The binder covers a largely helical surface of the target, ragulator complex protein LAMTOR3 homolog isoform X1, where the N-terminal tip and first helix lie beside the C-terminal helix and a short stretch of strand.

Target sequence: MELENILKSFVTNHKNLHAIIYHDKEGIIILKAFDQAITENIITIDFLNIFNLSTHQINKIGMGDIKKLLITLKNYQIIQFNKDKVILTAIISKNSNMGFFLNLDEELNELSSLLQSFV

The binder is a 126-residue nanobody, numbered sequentially rather than by an antibody scheme.

Starting sequence: QVQLQESGGGLVAAGGSLRLSCAASGNISGILIYGWYRQAPGKERELVASILGKGLTDYADSVKGRFTISRDNAKNTVYLAMASLKPEDTAVYYCAAARPEAIKSYRIPESYYGYWGQGTQVTVSS

Predicted complex (target, then binder):
């Protein structure tokens, strides 16, 4: 079994989902899958680390941890899910309703749980 | 301890279909990954399909589009639906299971499966 192949199939089977990236809090990639709409050079440590930087600033307010970070860009929509030791980042087409993806992470809960055991 | 029991094997004509079952019993609450392996005479045992959790699946290229792995959590049973069977699908089919703590790699080799069934014979006649 190759976990990367499972993740590739997941992306292929979800309309308007272009990338799924598991990474740690510093932005180090654990697993990734993306389709032809995404070039790998967009997926940088600086981009993935937005969740950690945002969490750091929000913690100063004292209102708890970020569960989800939603970002709407000109050409993409992005969701970062807090899965405890790992972060799940999804890149979604600009034309999709973000609401369809707000709980996307639940379809991957078992994979998220497994990957936490590696970090 | 975990017990895995396969059933549903037999003789089938080429182009036919079979469904294999793997009933899991014992201390199964921590099992995350199930797999179907097969071994033809004189060949190494190979992965056919695997399922992570309730629906994340992987398939060998030789069976993609013909075989479907699925799981019924209420019955603690894993299935392999086999369609468009070919003589090269003739093998003993084994059910295997792994707990997450046994898995130390993003590529999960056969050696990480700690529990195995006894196997069921599938024979595809030409």
């Amino acid at each position: 079994m190759e976990l990367e192949n499972i993740l590739k199939s997941f992306v292929t089977n979800h309309k308007n989902l272009h990338a799924i990236i598991y990474h740690d809090k510093e932005g180090i990639i654990i697993l990734k899958a993306f389709d032809q709409a995404i070039t790998e050079n967009i997926i940088t440590i600086d981009f993935l680390n937005i969740f950690n930087l945002s969490t750091h600033q929000i913690n100063k307010i004292g209102m708890g941890d970020i569960k989800k970070l939603l970002i709407t860009l000109k050409n993409y929509q992005i969701i970062q899910f807090n899965k405890d030791k790992v972060i799940l980042t999804a890149i979604i087409s600009k034309n999709s309703n973000m609401g369809f993806f707000l709980n996307l992470d639940e379809e991957l809960n078992e994979l998220s749980s497994l990957l936490q055991s590696f970090v | 301890q975990v017990q895995l029991q396969e059933s549903g094997g037999g003789l089938v004509a080429a182009g036919g279909s079979l469904r294999l079952s793997c009933a899991a019993s014992g201390n199964i609450s921590g099992i995350l990954i199930y797999g179907w392996y097969r071994q033809a005479p004189g060949k190494e045992r190979e992965l056919v399909a695997s399922i992570l959790g309730k629906g994340l699946t992987d398939y060998a290229d030789s069976v993609k589009g013909r075989f479907t792995i699925s799981r019924d959590n209420a019955k603690n049973t894993v299935y392999l639906a086999m369609a468009s069977l070919k003589p090269e699908d003739t093998a003993v089919y084994y059910c295997a299971a792994a707990r997450p703590e046994a898995i130390k790699s993003y590529r999960i080799p056969e050696s990480y499966y700690g529990y195995w069934g006894q196997g069921t014979q599938v024979t595809v006649s030409s």

All structures and outcomes here are computed, and none has been confirmed by experiment. Residues belong to the binder unless marked as the target's. Each variant is built on the best design so far, the incumbent, and compared with it.

Per the model, I103V probably lowers affinity for the target. In CDR3, I103 rests against target L114 and F118. Valine is one carbon shorter and may not reach across this hydrophobic pair, although the variant has no reliable pose to confirm that.

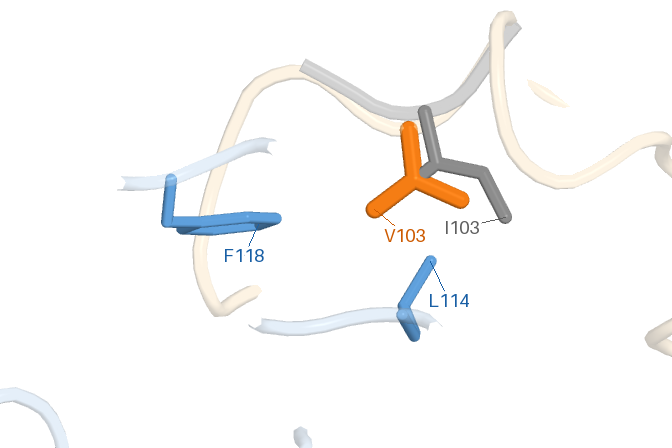
I103V beside target L114 and F118, with the old side chain in gray, the new one in orange and target residues in blue. These views use one predicted model apiece and draw its polar contacts as dashes; the text goes by what most predictions agree on, which may be fewer bonds.

G53N+K54R is predicted to bind far more loosely than the incumbent. Both original CDR2 residues only graze target E110, and the variant cannot be placed with confidence. The loop may need glycine's small size or backbone freedom, but the two replacements are not separated.

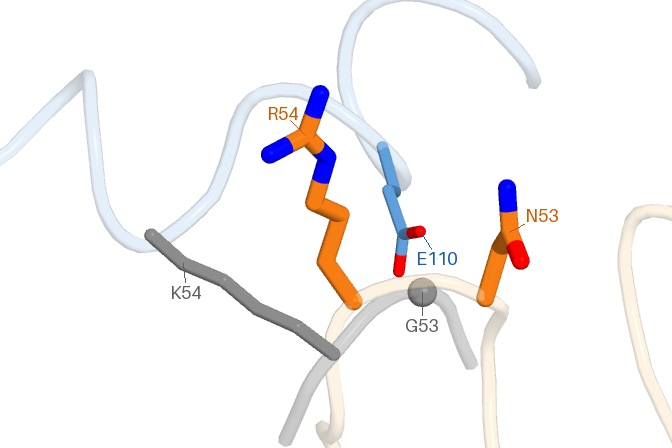
G53N+K54R near target E110.

With L52E+Y113G, computed binding comes out far weaker. L52 in CDR2 lies against target L111, while Y113 in CDR3 brushes target M1. No dependable pose emerges. Either a charge facing a hydrophobic surface or the removal of an aromatic ring could be responsible.

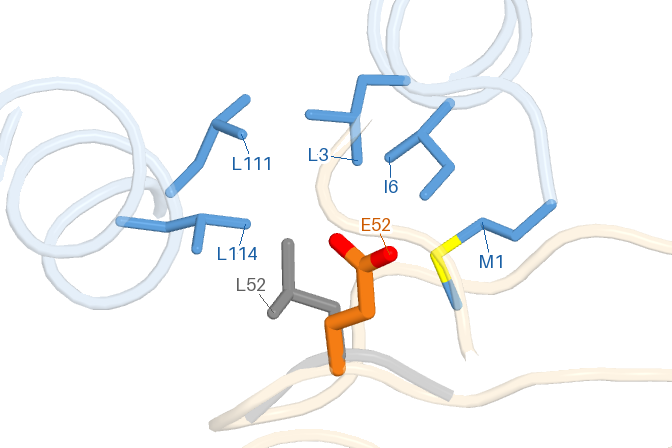
L52E, laid onto the earlier design's pose, with target M1, L3, I6, L111 and L114.

The Y106P replacement enhances predicted affinity and gives a new incumbent. In CDR3, Y106 contacts target I30, L31, L115 and F118 and forms a backbone-to-backbone hydrogen bond with target L3. Proline keeps that bond and the contact with target F118. Elsewhere, L52 and D58 reach target M1 as I33 leaves it, and D58 gains a hydrogen bond to target N5. A smaller side chain may let the binder seat better, outweighing the lost packing.

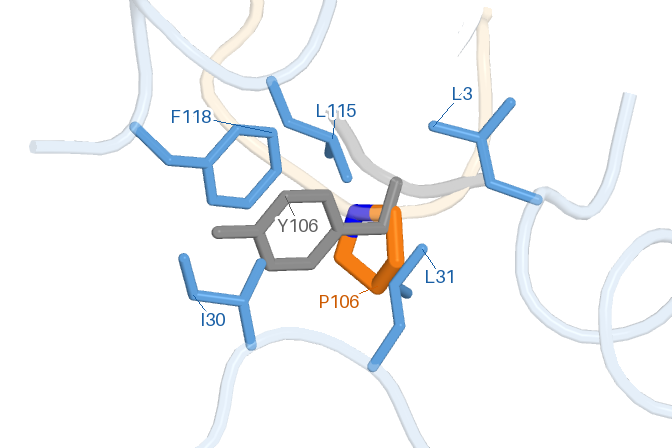
Y106P with target L3, I30, L31, L115 and F118.

In the model, P100R+Y112T renders the binder stickier toward the target, and both CDR3 replacements are kept. P100 has no stable partner, whereas R100 lies along target S113 and L114 and hydrogen-bonds to that serine's backbone and side chain. T112 gives up a marginal contact with target L114. The K54 backbone also gains a hydrogen bond to target E110, and I33 and P106 pick up target M1 and L31, respectively. Arginine's reach and donor groups are a plausible cause, though it is not tested alone.

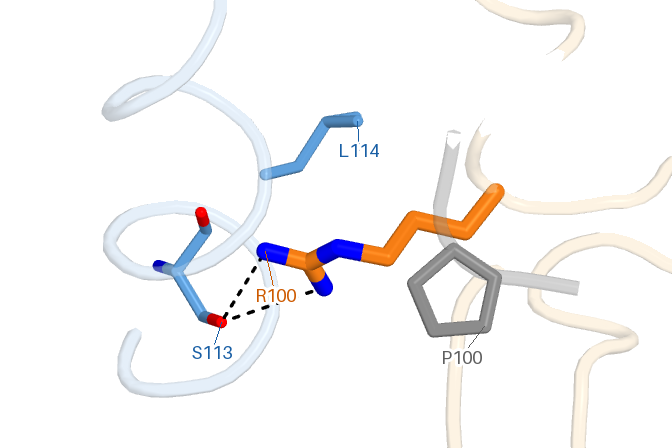
P100R beside target S113 and L114.

Per the model, P106L probably leaves affinity unchanged, so proline stays. Leucine still contacts target L31 and F118 but loses the backbone hydrogen bond with target L3. Target E110 loses its bond to K54 and gains contact with L32. The position appears to accept either aliphatic residue, even without that backbone pairing.

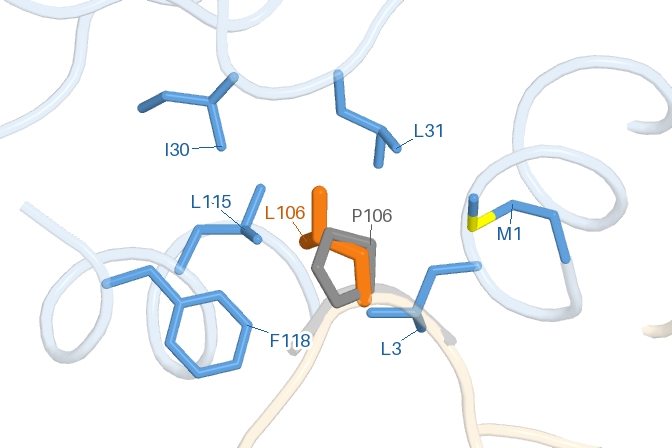
P106L with target M1, L3, I30, L31, L115 and F118.

S50W+R100T is flagged by the model as probably looser than the incumbent. In CDR2, S50 touches only target M1, and tryptophan extends this to target E2, L3 and I6, but I33 and L52 lose their hold on the methionine. T100 forfeits the hydrogen bonds to target S113. Crowding, the missing bonds or both may outweigh the added packing.

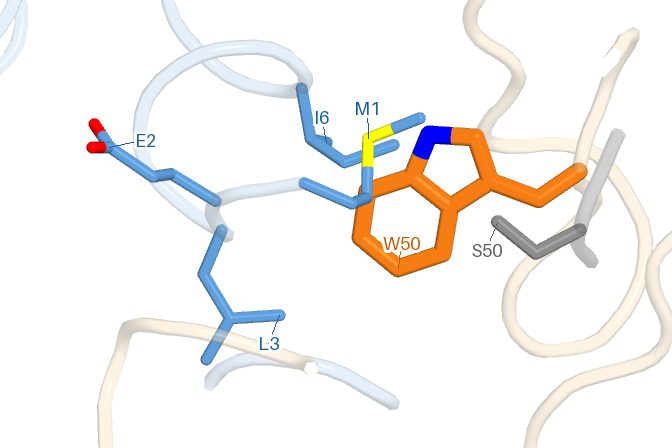
S50W with target M1, E2, L3 and I6.

With R100Y+R107Y, modelled binding comes out weaker. Y100 keeps the hydrogen bond to the backbone of target S113 but not the one to its side chain. Y107, also in CDR3, still lies against target E2 but cannot form arginine's salt bridge, and D58 loses its bond to that glutamate's backbone. Lost polar interactions at either site could explain the decline.

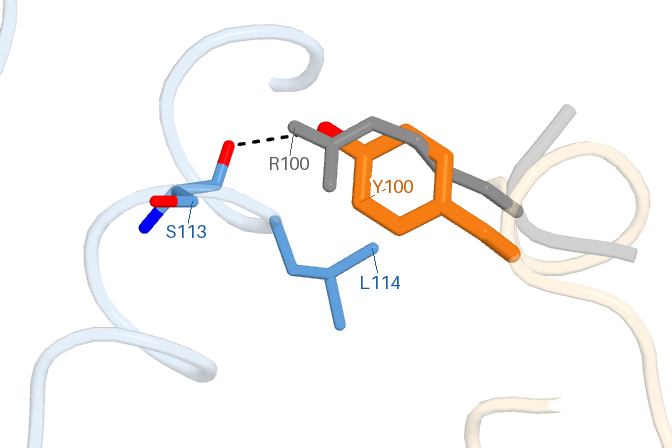
R100Y beside target S113 and L114.

The L52V+L56F pair sharply reduces predicted affinity. In the incumbent's CDR2, L52 contacts target M1 and E110, and L56 nestles among target I6, F10 and L108. The variant has no trustworthy pose. Both replacements remain hydrophobic, which suggests that shape matters at one or both positions.

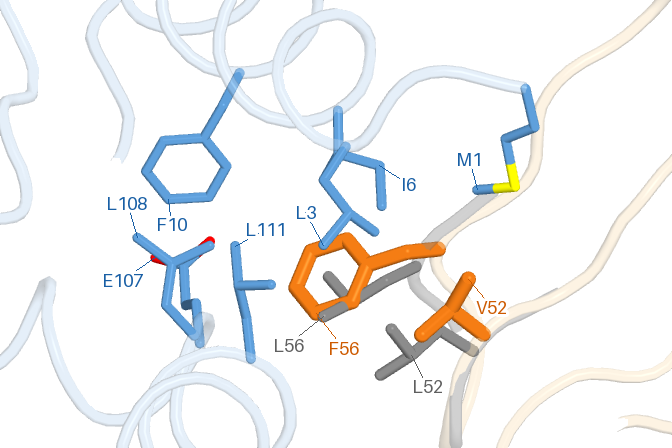
L52V+L56F with target M1, L3, I6, F10, E107, L108 and L111.

As modelled, A98V+R100Y makes the binder less sticky. Position 98 in CDR3 has no persistent target contact with either side chain. Y100 rests on target L114 and makes no hydrogen bond to target S113, so the loss of arginine is the likelier cause.

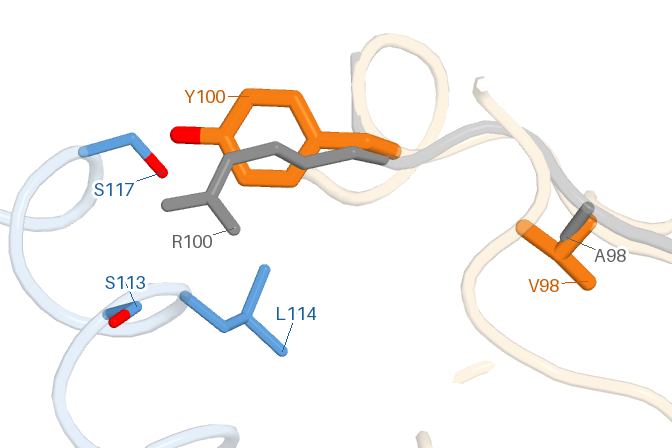
A98V+R100Y with target S113, L114 and S117.

Per the model, A98V+S105K probably boosts affinity, and this variant becomes the incumbent. V98 again has no stable partner, and K105 in CDR3 only skims target L3 and F118, as serine does. R100 ceases to pack against target L114. These contacts do not explain the gain.

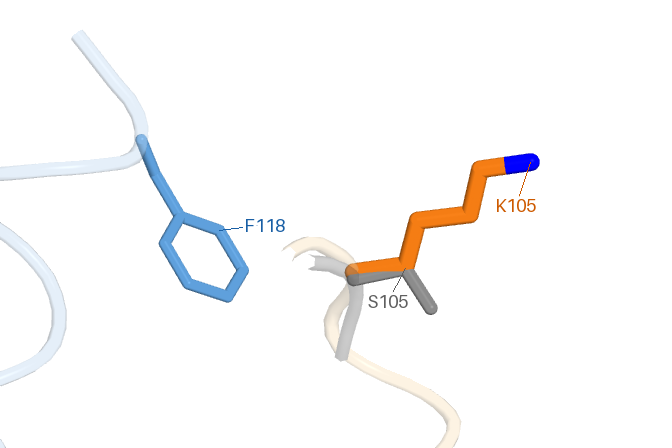
S105K near target F118.

R107Y alone is predicted to bind more loosely than the incumbent. Tyrosine contacts target M1 and E2, but the salt bridge to the glutamate disappears, along with the hydrogen bond from D58 to its backbone. New packing by framework L47 on target M1 and by L52 on target L111 does not compensate, suggesting that positive charge is useful here.

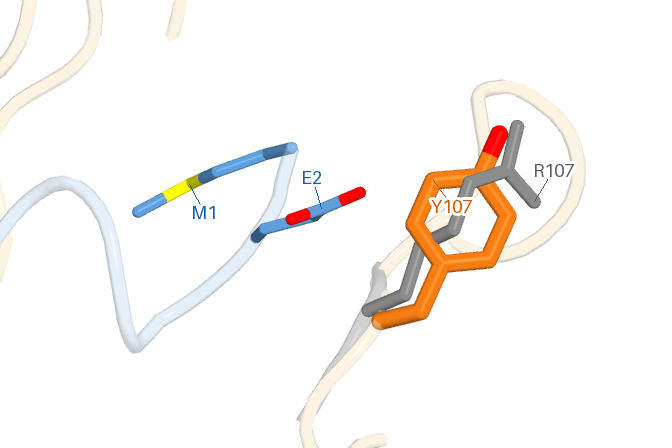
R107Y beside target M1 and E2.

With I51Y+K104F, computed binding comes out far weaker. In CDR2, position 51 loses its faint contact with target M1, while F104 in CDR3 settles against target F118, which lysine only brushes. L52 shifts from target M1 and E110 to target L111, and the K54 backbone loses its bond to target E110. A bulky tyrosine may distort CDR2, but its effect is not isolated.

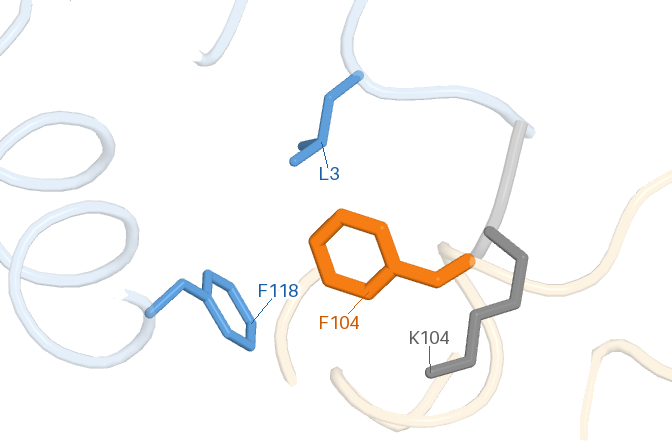
K104F with target L3 and F118, the old binder laid onto the new pose.

The Y113F replacement enhances predicted affinity and is carried forward. Where tyrosine only grazes target M1, phenylalanine packs against it, as L47 now does too. L52 moves from target M1 to target L111, and D58 trades its interactions with target M1 and E2 for contact with target I6. Removing the hydroxyl plausibly gives the methionine a better nonpolar neighbor.

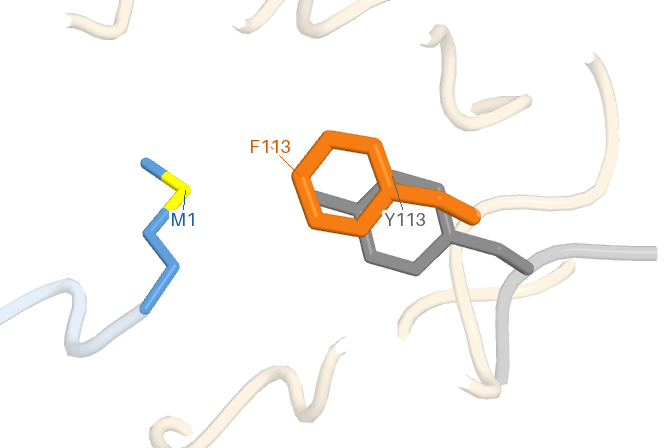
Y113F beside target M1.

In the model, L52Y leaves the binder much less sticky. Tyrosine retains leucine's contacts with target E110 and L111 and adds target L3 and I6, so the contacts alone do not account for the drop. The ring and its hydroxyl may fit poorly between the two helices.

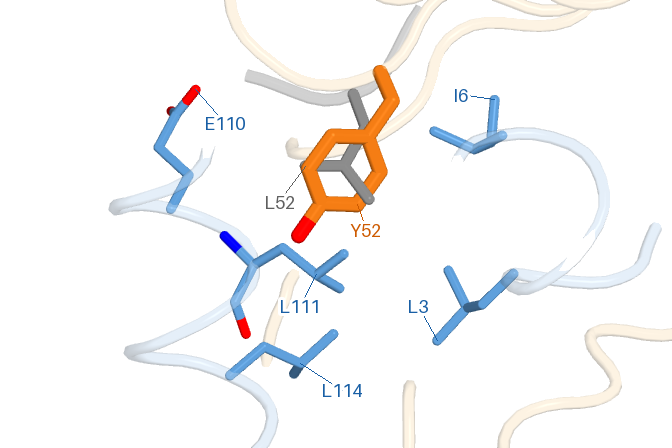
L52Y with target L3, I6, E110, L111 and L114.

Per the model, L32T+G53D probably lowers affinity by a wide margin. L32 in CDR1 leans on target L114, whereas threonine merely brushes target E110. D53 makes a backbone hydrogen bond to that glutamate but also brings a negative charge close to it. L52 loses target L111, and D58 switches its hydrogen bond from target S9 to target N5. Repulsion and lost hydrophobic packing may both contribute.

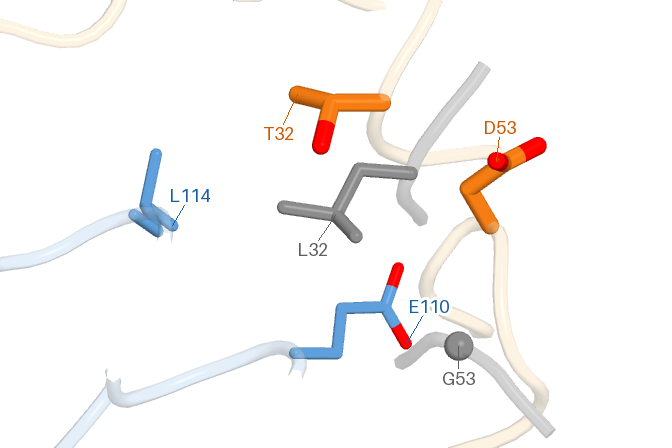
L32T+G53D with target E110 and L114.

K105G is predicted to be about indistinguishable from the incumbent, which keeps its lysine. Both residues make only glancing contact with target L3 and F118, although with glycine P106 loses its packing on target L31 and F118. The lysine side chain thus seems dispensable, despite its presence in the earlier A98V+S105K gain.

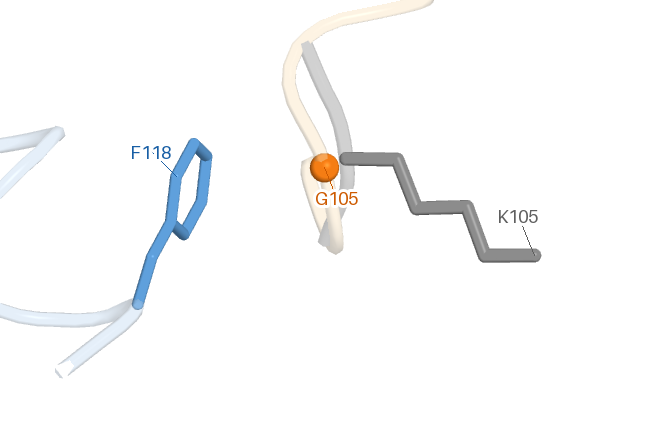
K105G near target F118.

With I33W, modelled binding comes out far weaker. I33 in CDR1 is among the side chains surrounding target M1. Tryptophan is probably too large for that space, though no credible pose is available to show a clash.

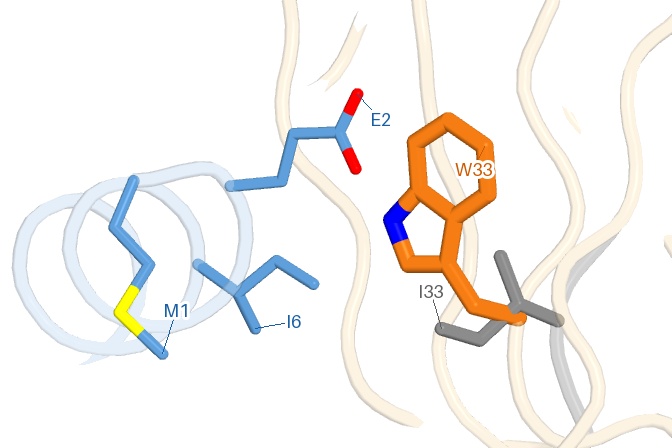
I33W with target M1, E2 and I6.

The best design overall is A98V+P100R+S105K+Y106P+Y112T+Y113F, with every replacement in CDR3. It is predicted to bind far better than the starting design, and its interface is modelled with confidence.

Final sequence: QVQLQESGGGLVAAGGSLRLSCAASGNISGILIYGWYRQAPGKERELVASILGKGLTDYADSVKGRFTISRDNAKNTVYLAMASLKPEDTAVYYCAAVRREAIKKPRIPESTFGYWGQGTQVTVSS

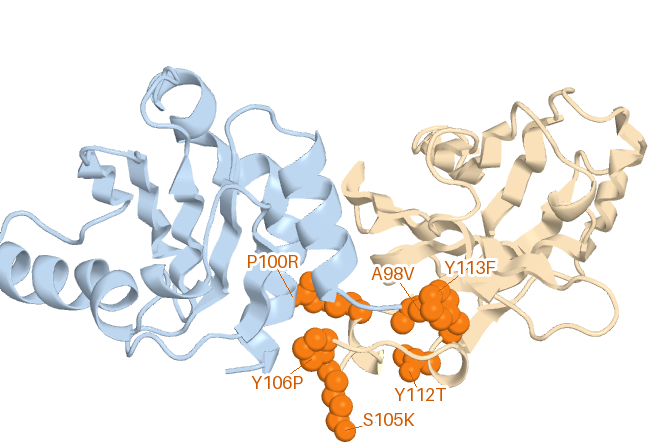
The final complex, with the target in pale blue, the binder in pale orange and side chains that differ from the start as orange spheres.

The predictions favor a binder that closely surrounds target M1, using I33, L47, S50, I108 and F113, with phenylalanine preferred to tyrosine at 113. The backbones of I108 and P106 pair with target M1 and L3. Proline outperforms tyrosine at 106, and leucine does about as well as proline. Along the helices, the favored side chains are aliphatic and of medium size: L56 against target I6, F10 and L108, L52 against target E110 and L111, L32 against target L114, and I103 against target L114 and F118.

Around this hydrophobic center, the predictions favor arginine at 107 for a salt bridge with target E2 and, on the evidence of paired replacements, arginine at 100 for hydrogen bonds to target S113. D58 and the K54 backbone add hydrogen bonds to target S9 and E110, while position 105 accepts lysine or glycine. The predictions disfavor large aromatic residues at 33 and 52, shortening I103 and exchanging R107 for tyrosine. Less certainly, because other replacements accompany them, they also disfavor acidic residues at 52 or 53, near target E110, and the loss of G53. On this surface, extra contacts from a bulkier side chain do not by themselves improve predicted binding.